# Antibody variants against an HPr-rel-A system PqqD family protein

The target is an HPr-rel-A system PqqD family protein from Pseudomonadota: MSVPTKKGAAVHADGWLLKSWDNEAVLFNTASGDTHYLRPLTLALYETCRDHPGYTVSELTSALAARLGVAESASFREAAEDTLHRLHEIGLLETA

The starting antibody Fv, with heavy and light chains each numbered sequentially, is: VH: EVTLKESGPALVKPTQTLTLTCTFSGFSLSIDKVSLGWIRQPPGKALEWLANILGEEIKIYNPSLKNRLTISKDTSKNQVVLTMTNMDPVDTATYYCARLGITDKTVWGQGTMVTVSS VL: DIQMTQSPSSLSASVGDRVTITCLASEDIKFLLAWYQQKPGKAPKLLIYAAANLKSGVPSRFSGSGSGTDYTLTISSLQPEDFATYYCQQLDDSPYTFGGGTKVEIK

In silico complex, binder last:
């Protein structure tokens, strides 16, 4: 992608409880009672977003790569962006 | 760092229940913050993931063996216990306790050989 | 369940050879793949995590590559201590399945 979005992302934690063990986690919505299992890549990205409020998609992707110790390839960036989209869909991310 | 040590019987008769214990030792890292699991390897064959436990109440099993497996974590003893019912000679394997991860923090125990024979 | 197809199941090679081992996942595992080396009577030893990252202390002749569903372990110049069985494992989603293994034997 030649032009990344400029919007930042922030973890919206109100009404959610997270409990993690290494690279896996359970996320609980206190209002709805819904429980979400976070797969390893999803949890890693959630933590990256939490630790870097306001980072753009491109910055978060780079931070995730650093966290996992991997090089940024096109396929890695696509996976990170898809995962960010899913976090946004379930209401965990807000644009700054 | 984390170390893991398996213990249990070397010989089990068919139909009996196998109970294996994994003892966790971690400098500055608590067992209730790690995901631990079990893997087995029949002699000369591939590794097979059996189960992981995240918290005392959060357990994930290999679906093909789910009806036979129970995993539990006792944080007061720094132990994870695997129980496998209705053992059969095909279940003869080395059983490993492991901390599996997507980073360089993976740790394996030395393994314990379990033979299922009359 | 994510199935891991590892090939070849065995190979014979000489010291100094370049060796390539392949794992195919039944679906995208997003680089969440580990490579292990196992010698007889020993527990598996982590070589590579997240598809391409060498664990500290692993010789640089080992490398991992790949993306999506296709992953490769390469040993650029085989050494006597590298005769072992190699396994891949996906860590994207449970059950955290292993490949069938590749036994590397001395020619």
């Amino acid at each position: 992608m030649s032009v990344p979005t400029k919007k930042g992302a922030a973890v919206h934690a109100d009404g959610w409880l997270l409990k993690s063990w290494d690279n896996e986690a359970v996320l609980f919505n206190t209002a709805s009672g819904d429980t979400h299992y976070l797969r390893p890549l999803t949890l890693a990205l959630y933590e990256t977003c939490r630790d870097h409020p306001g980072y753009t998609v491109s910055e978060l992707t780079s931070a995730l790569a650093a966290r996992l110790g991997v090089a940024e390839s096109a396929s890695f960036r696509e996976a990170a962006e898809d995962t960010l989209h899913r976090l946004h869909e379930i209401g965990l991310l807000e644009t700054a | 760092e984390v170390t893991l040590k398996e213990s249990g019987p070397a010989l089990v008769k068919p139909t009996q229940t196998l109970t294996l214990t994994c003892t966790f030792s971690g400098f500055s890292l608590s067992i209730d913050k790690v995901s631990l699991g079990w893997i087995r390897q029949p002699p000369g064959k591939a590794l097979e993931w059996l189960a992981n436990i995240l918290g005392e109440e959060i357990k994930i099993y290999n679906p093909s063996l789910k009806n036979r497996l129970t995993i539990s974590k006792d944080t007061s003893k720094n132990q994870v216990v695997l129980t496998m019912t209705n053992m059969d000679p095909v279940d003869t394997a080395t059983y490993y306790c492991a901390r599996l991860g997507i980073t360089d923090k993976t740790v394996w125990g030395q393994g314990t050989m379990v033979t299922v024979s009359s | 369940d994510i199935q891991m197809t590892q090939s070849p199941s065995s190979l014979s090679a000489s010291v100094g050879d370049r060796v390539t081992i392949t794992c195919l996942a039944s679906e995208d595992i997003k680089f969440l793949l580990a490579w292990y080396q196992q010698k007889p009577g020993k527990a598996p030893k982590l070589l590579i995590y997240a598809a391409a990252n060498l664990k500290s202390g692993v010789p640089s002749r080992f490398s991992g590559s790949g993306s999506g569903t296709d992953y490769t372990l390469t040993i650029s110049s085989l050494q006597p201590e590298d005769f072992a069985t190699y396994y891949c494992q996906q860590l994207d989603d449970s059950p955290y399945t292993f490949g069938g293994g590749t036994k590397v034997e001395i020619k």

All structures here are modelled, so every effect on binding is a prediction, not a measurement.

1. If we introduce heavy S35F and heavy E57Y, should we expect the binder to improve? Heavy S35 rests against target W21 and hydrogen-bonds to target D22 and E24, while heavy E57 has no consistent partner. No, expect a large decline; the start remains the running best. The mutant cannot be placed reliably on the target. Phenylalanine may be too big for the serine's space, but either change could be responsible.

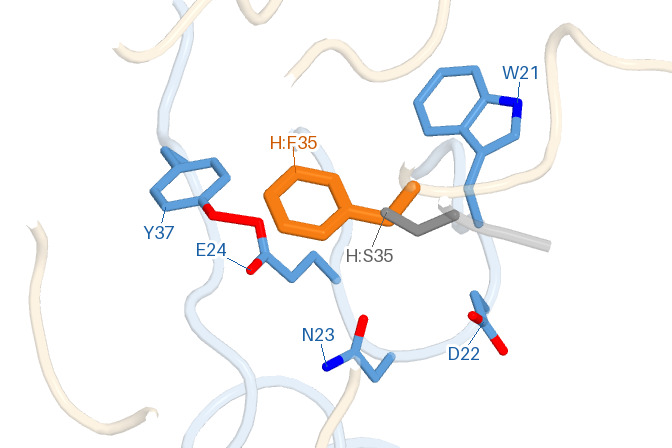
Heavy S35F, with the old side chain in gray, the new one in orange, and target W21, D22, N23, E24 and Y37 in blue. The close-ups each come from a single predicted structure, whose polar contacts are dashed; the text goes by what most predictions agree on, which may be fewer bonds.

2. How do heavy S35A and light D92Y alter the interaction? Heavy S35 meets target W21, D22 and E24, and light D92 forms a salt bridge with target R39. The predicted interaction is about as strong as before, and neither change is kept. Alanine gives up the bond to target E24 but retains the other contacts. Tyrosine lies against target R39 and hydrogen-bonds to it, which may make up for the salt bridge.

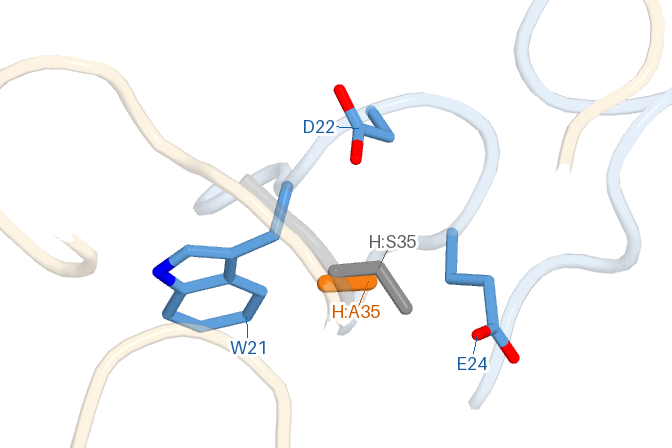
Heavy S35A beside target W21, D22 and E24.

3. Do light K30Y and light S94L raise binding? Light K30, in CDR-L1, touches target L41 and A79 and sits near the positive target R39; light S94, in CDR-L3, has no regular contact. They do in the prediction, and this mutant becomes the running best. Tyrosine keeps both hydrophobic contacts, while leucine grazes target E24 and Y37. Relief of charge repulsion may outweigh the loss of a salt bridge from light D93 and a hydrogen bond from light Y96, though neither change is tested alone.

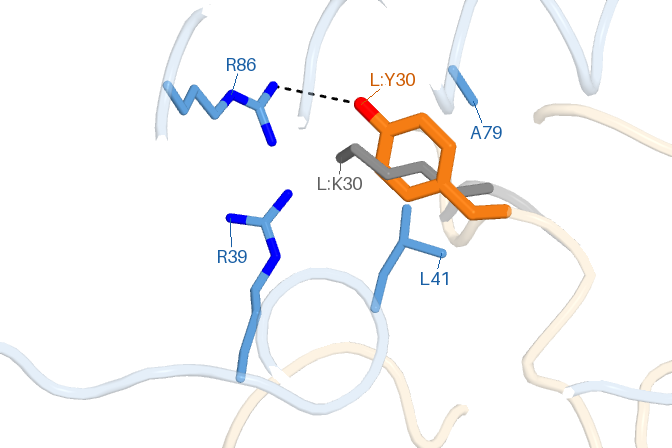
Light K30Y with target R39, L41, A79 and R86.

4. Which way does heavy R99K shift affinity? This CDR-H3 arginine forms a salt bridge with target D22. Downward; predicted affinity drops, and the arginine stays. Lysine keeps the bridge, but the backbone bond between heavy K33 and target D22 disappears. Positive charge alone seems insufficient, and arginine's longer reach and broad tip may hold this target loop in a better position.

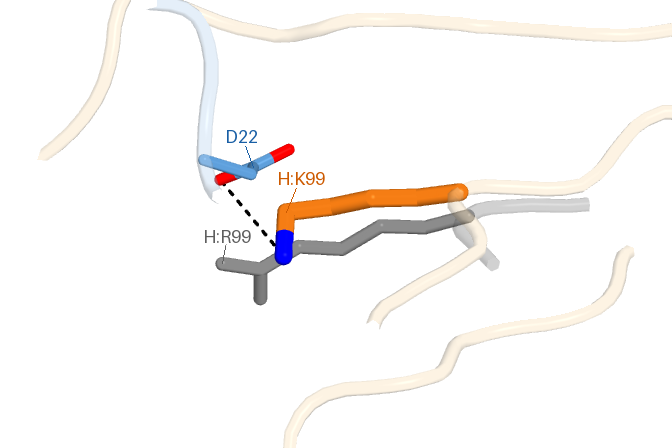
Heavy R99K next to target D22.

5. Should we expect heavy E57Y and heavy I102F to improve the binder? In the running best, heavy E57 pairs with target K19 and touches target W21. Heavy I102 lies against target N23 and P40, with a backbone hydrogen bond to the former. No, expect a steep decline, so both are dropped. No dependable bound structure emerges. A lost salt bridge or crowding by either ring could be the cause, and heavy E57Y is also present in mutant 1.

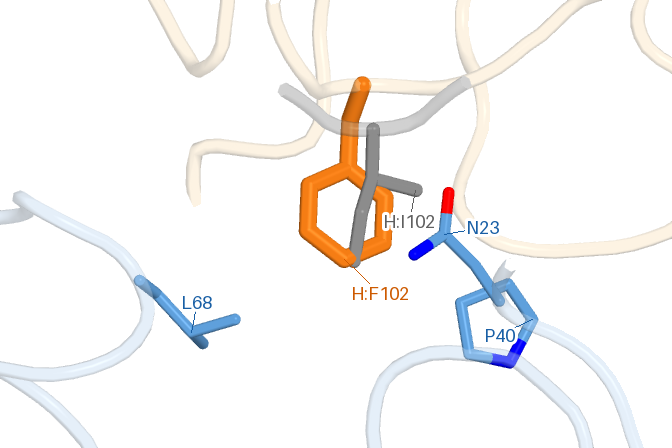
Heavy I102F with target N23, P40 and L68.

6. What do heavy V34Y and light D92V do to the interaction? Heavy V34, in CDR-H1, touches target D22, and light D92 has its salt bridge to target R39. The predicted interaction is greatly diminished, and the running best stands. Both new side chains make only glancing contact, and heavy K33 loses its backbone bond to target D22, although light D93 takes over the bridge. Since mutant 2 tolerates losing light D92, the bulky tyrosine is a plausible culprit, but the valine may contribute.

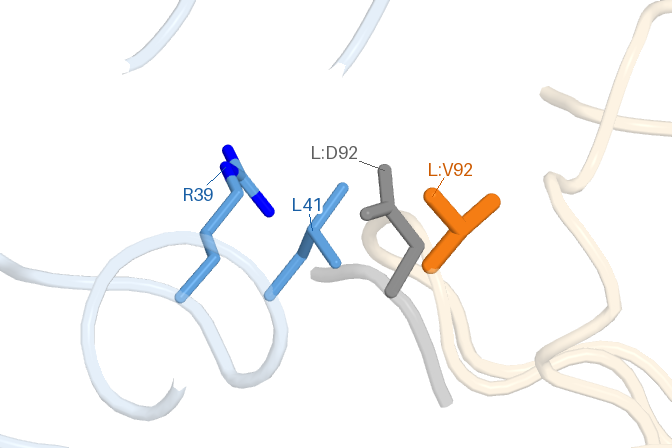
Light D92V beside target R39 and L41.

7. Is binding raised by heavy L54G and light F31L? Heavy L54, in CDR-H2, sits against target W21 and E24 and makes a backbone hydrogen bond to the tryptophan. Light F31 meets target V70 and F76. It isn't; predicted binding falls, and neither change is kept. The new light-chain leucine retains both partners, but glycine hardly reaches target W21, which also loses its bond from heavy D32. Weaker support for the tryptophan is the likelier explanation.

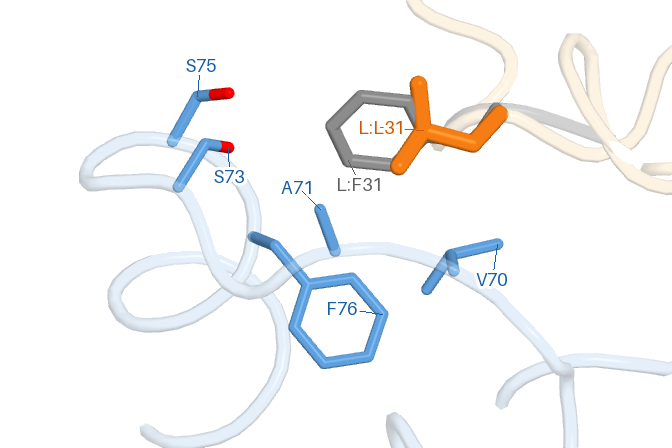
Light F31L with target V70, A71, S73, S75 and F76.

8. In which direction do heavy L54V and heavy R99Y move affinity? The leucine contacts target W21 and E24, and the arginine pairs with target D22. Downward; affinity is expected to drop, and the running best holds. Valine touches the same residues without the backbone hydrogen bond, while tyrosine replaces the salt bridge with a hydrogen bond. Heavy S35 also loses its bond to target D22, so a looser hold on that aspartate may be part of the cost.

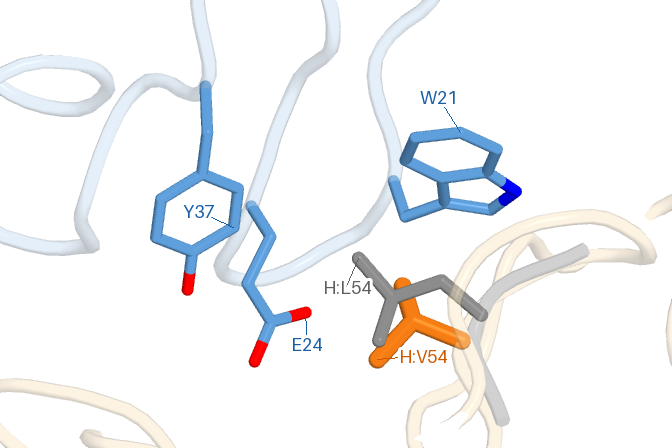
Heavy L54V near target W21, E24 and Y37.

9. If we make heavy R99D and light D93L, should the binder improve? Heavy R99 offsets the charge of target D22, and light D93 leans on target R39. No, expect a decline; both changes are set aside. Leucine still contacts target R39, but the new aspartate puts a negative charge beside target D22. Trading attraction for repulsion probably accounts for much of the loss.

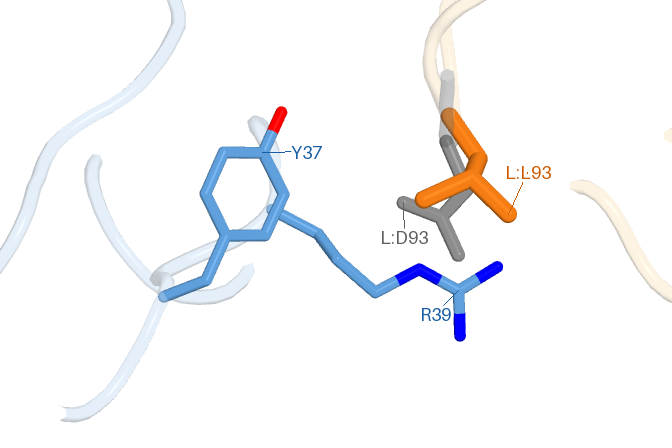
Light D93L with target Y37 and R39.

10. How does the interaction respond to heavy S35A and light N53T? Heavy S35 hydrogen-bonds to target D22 and E24, and light N53, in CDR-L2, to the backbone of target G69. Its predicted strength is essentially unaltered, so the running best stays. Threonine preserves the bond to target G69. Alanine fits against target W21, D22 and E24, while heavy N52 picks up a bond to the glutamate, which may explain why the serine hydroxyl seems dispensable.

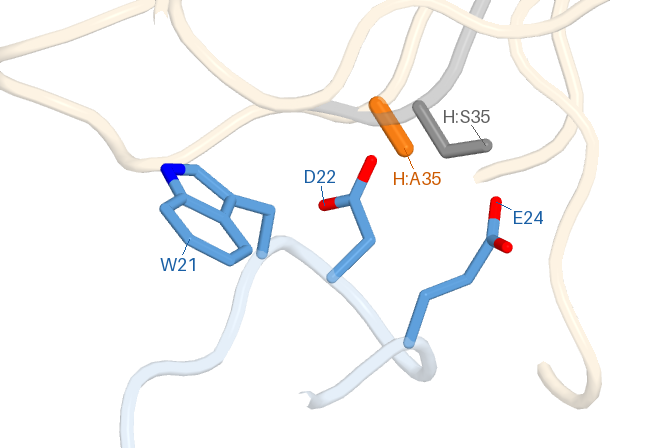
Heavy S35A among target W21, D22 and E24.

11. Do heavy L100D and light L32P strengthen binding? Heavy L100 makes a backbone hydrogen bond to target N23, and light L32 rests on target L41. They don't; predicted binding falls sharply, and both leucines stay. The mutant's placement is too uncertain to read contacts from. Proline may distort CDR-L1, and aspartate may be costly to bury in CDR-H3.

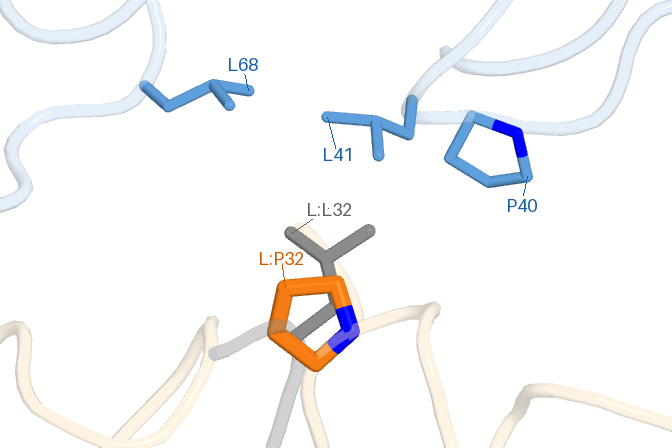
Light L32P, laid onto the earlier design's pose, with target P40, L41 and L68.

12. Where does light L91D take affinity? This CDR-L3 leucine only brushes target P40. Far downward in the prediction, and the change is discarded. The model finds no convincing arrangement, and so slight an original contact does not explain the loss. The leucine may support the neighbouring binding loops from a position that tolerates charge poorly.

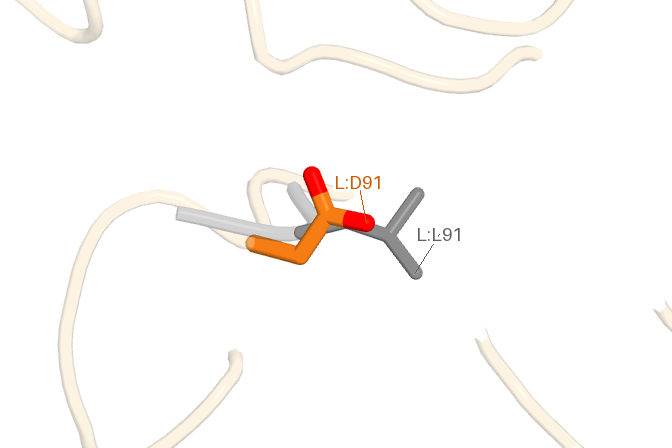
Light L91D, with no target residue near enough to draw.

13. Would we expect a better binder from heavy D32Y? This CDR-H1 aspartate makes a backbone hydrogen bond to target W21. No, expect a decline, which leaves the running best in place. Tyrosine makes no lasting contact, although heavy K33 now touches target W21. Because the lost bond involves backbone, the aspartate may matter by shaping its loop.

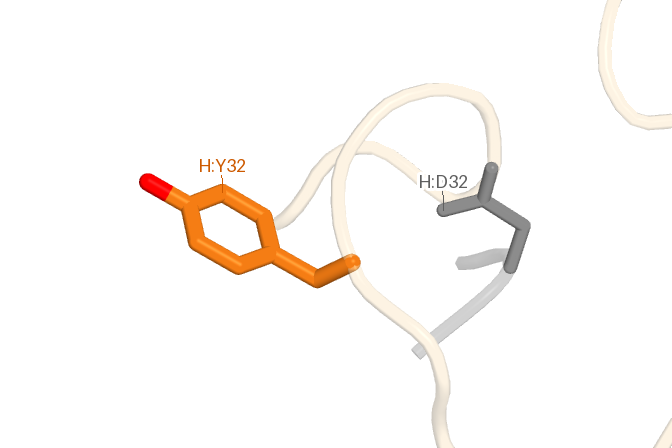
Heavy D32Y, with the old binder laid onto the new pose and no target residue near enough to draw.

14. How do heavy L54N and light L91R affect the interaction? Heavy L54 lies against target W21 and E24, while light L91 just reaches target P40. The predicted interaction is much diminished, and neither change is kept. With no trustworthy structure, the cause is uncertain. Both changes put polar groups in place of leucines, and the result fits the earlier losses involving these positions.

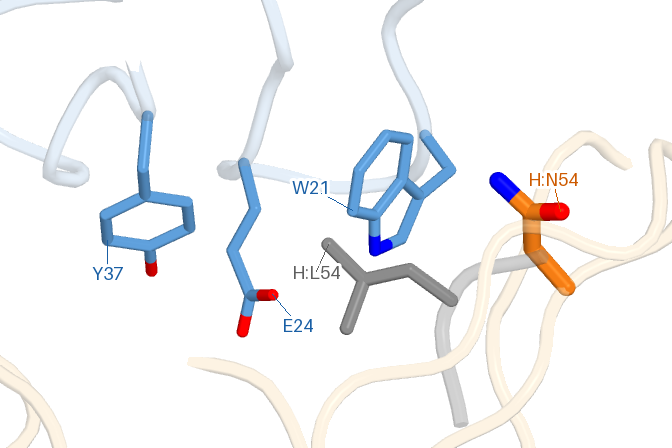
Heavy L54N beside target W21, E24 and Y37.

15. Does heavy G101M raise binding? This CDR-H3 glycine makes only faint contact with target N23. It does, by a large predicted margin, and the mutant becomes the running best. Methionine settles against target D22, while light Y96 gains a hydrogen bond to target N23 and loses its packing against target E24. The flexible side chain probably fills space that glycine leaves empty.

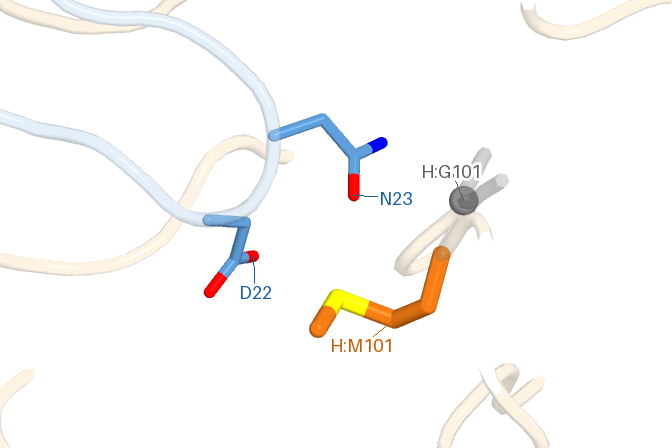
Heavy G101M with target D22 and N23.

The best design overall carries light K30Y, light S94L and heavy G101M. It is predicted to bind far better than the start, with moderate confidence in the modelled interface.

Its sequence is: VH: EVTLKESGPALVKPTQTLTLTCTFSGFSLSIDKVSLGWIRQPPGKALEWLANILGEEIKIYNPSLKNRLTISKDTSKNQVVLTMTNMDPVDTATYYCARLMITDKTVWGQGTMVTVSS VL: DIQMTQSPSSLSASVGDRVTITCLASEDIYFLLAWYQQKPGKAPKLLIYAAANLKSGVPSRFSGSGSGTDYTLTISSLQPEDFATYYCQQLDDLPYTFGGGTKVEIK

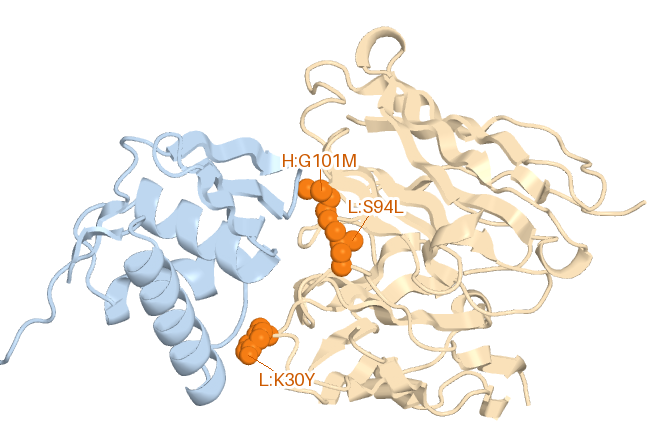
The final complex, with the target in pale blue, the binder in pale orange and the side chains that differ from the start as orange spheres.

The predictions favor a binder that closely surrounds target W21 through E24. At target D22, they prefer arginine at heavy 99 and methionine over glycine at heavy 101, each supported by a single change. Around target W21, they favor aspartate at heavy 32 and, on the evidence of paired changes, leucine at heavy 54 and a small serine or alanine at heavy 35. Backbone hydrogen bonds from heavy 33, 100 and 102 complete the hold on this stretch.

On the light chain, the favored design sets aromatic or hydrophobic side chains at 30, 31 and 32 against target L41, V70, F76 and A79, with leucine at light 94 beside target E24. Light 92 appears able to engage target R39 with either aspartate or tyrosine.

The predictions argue against like charges near target D22 or R39, and against charge at light 91. More tentatively, since these changes come only in pairs, they disfavor large rings at heavy 34, 35, 57 and 102, aspartate at heavy 100 and proline at light 32.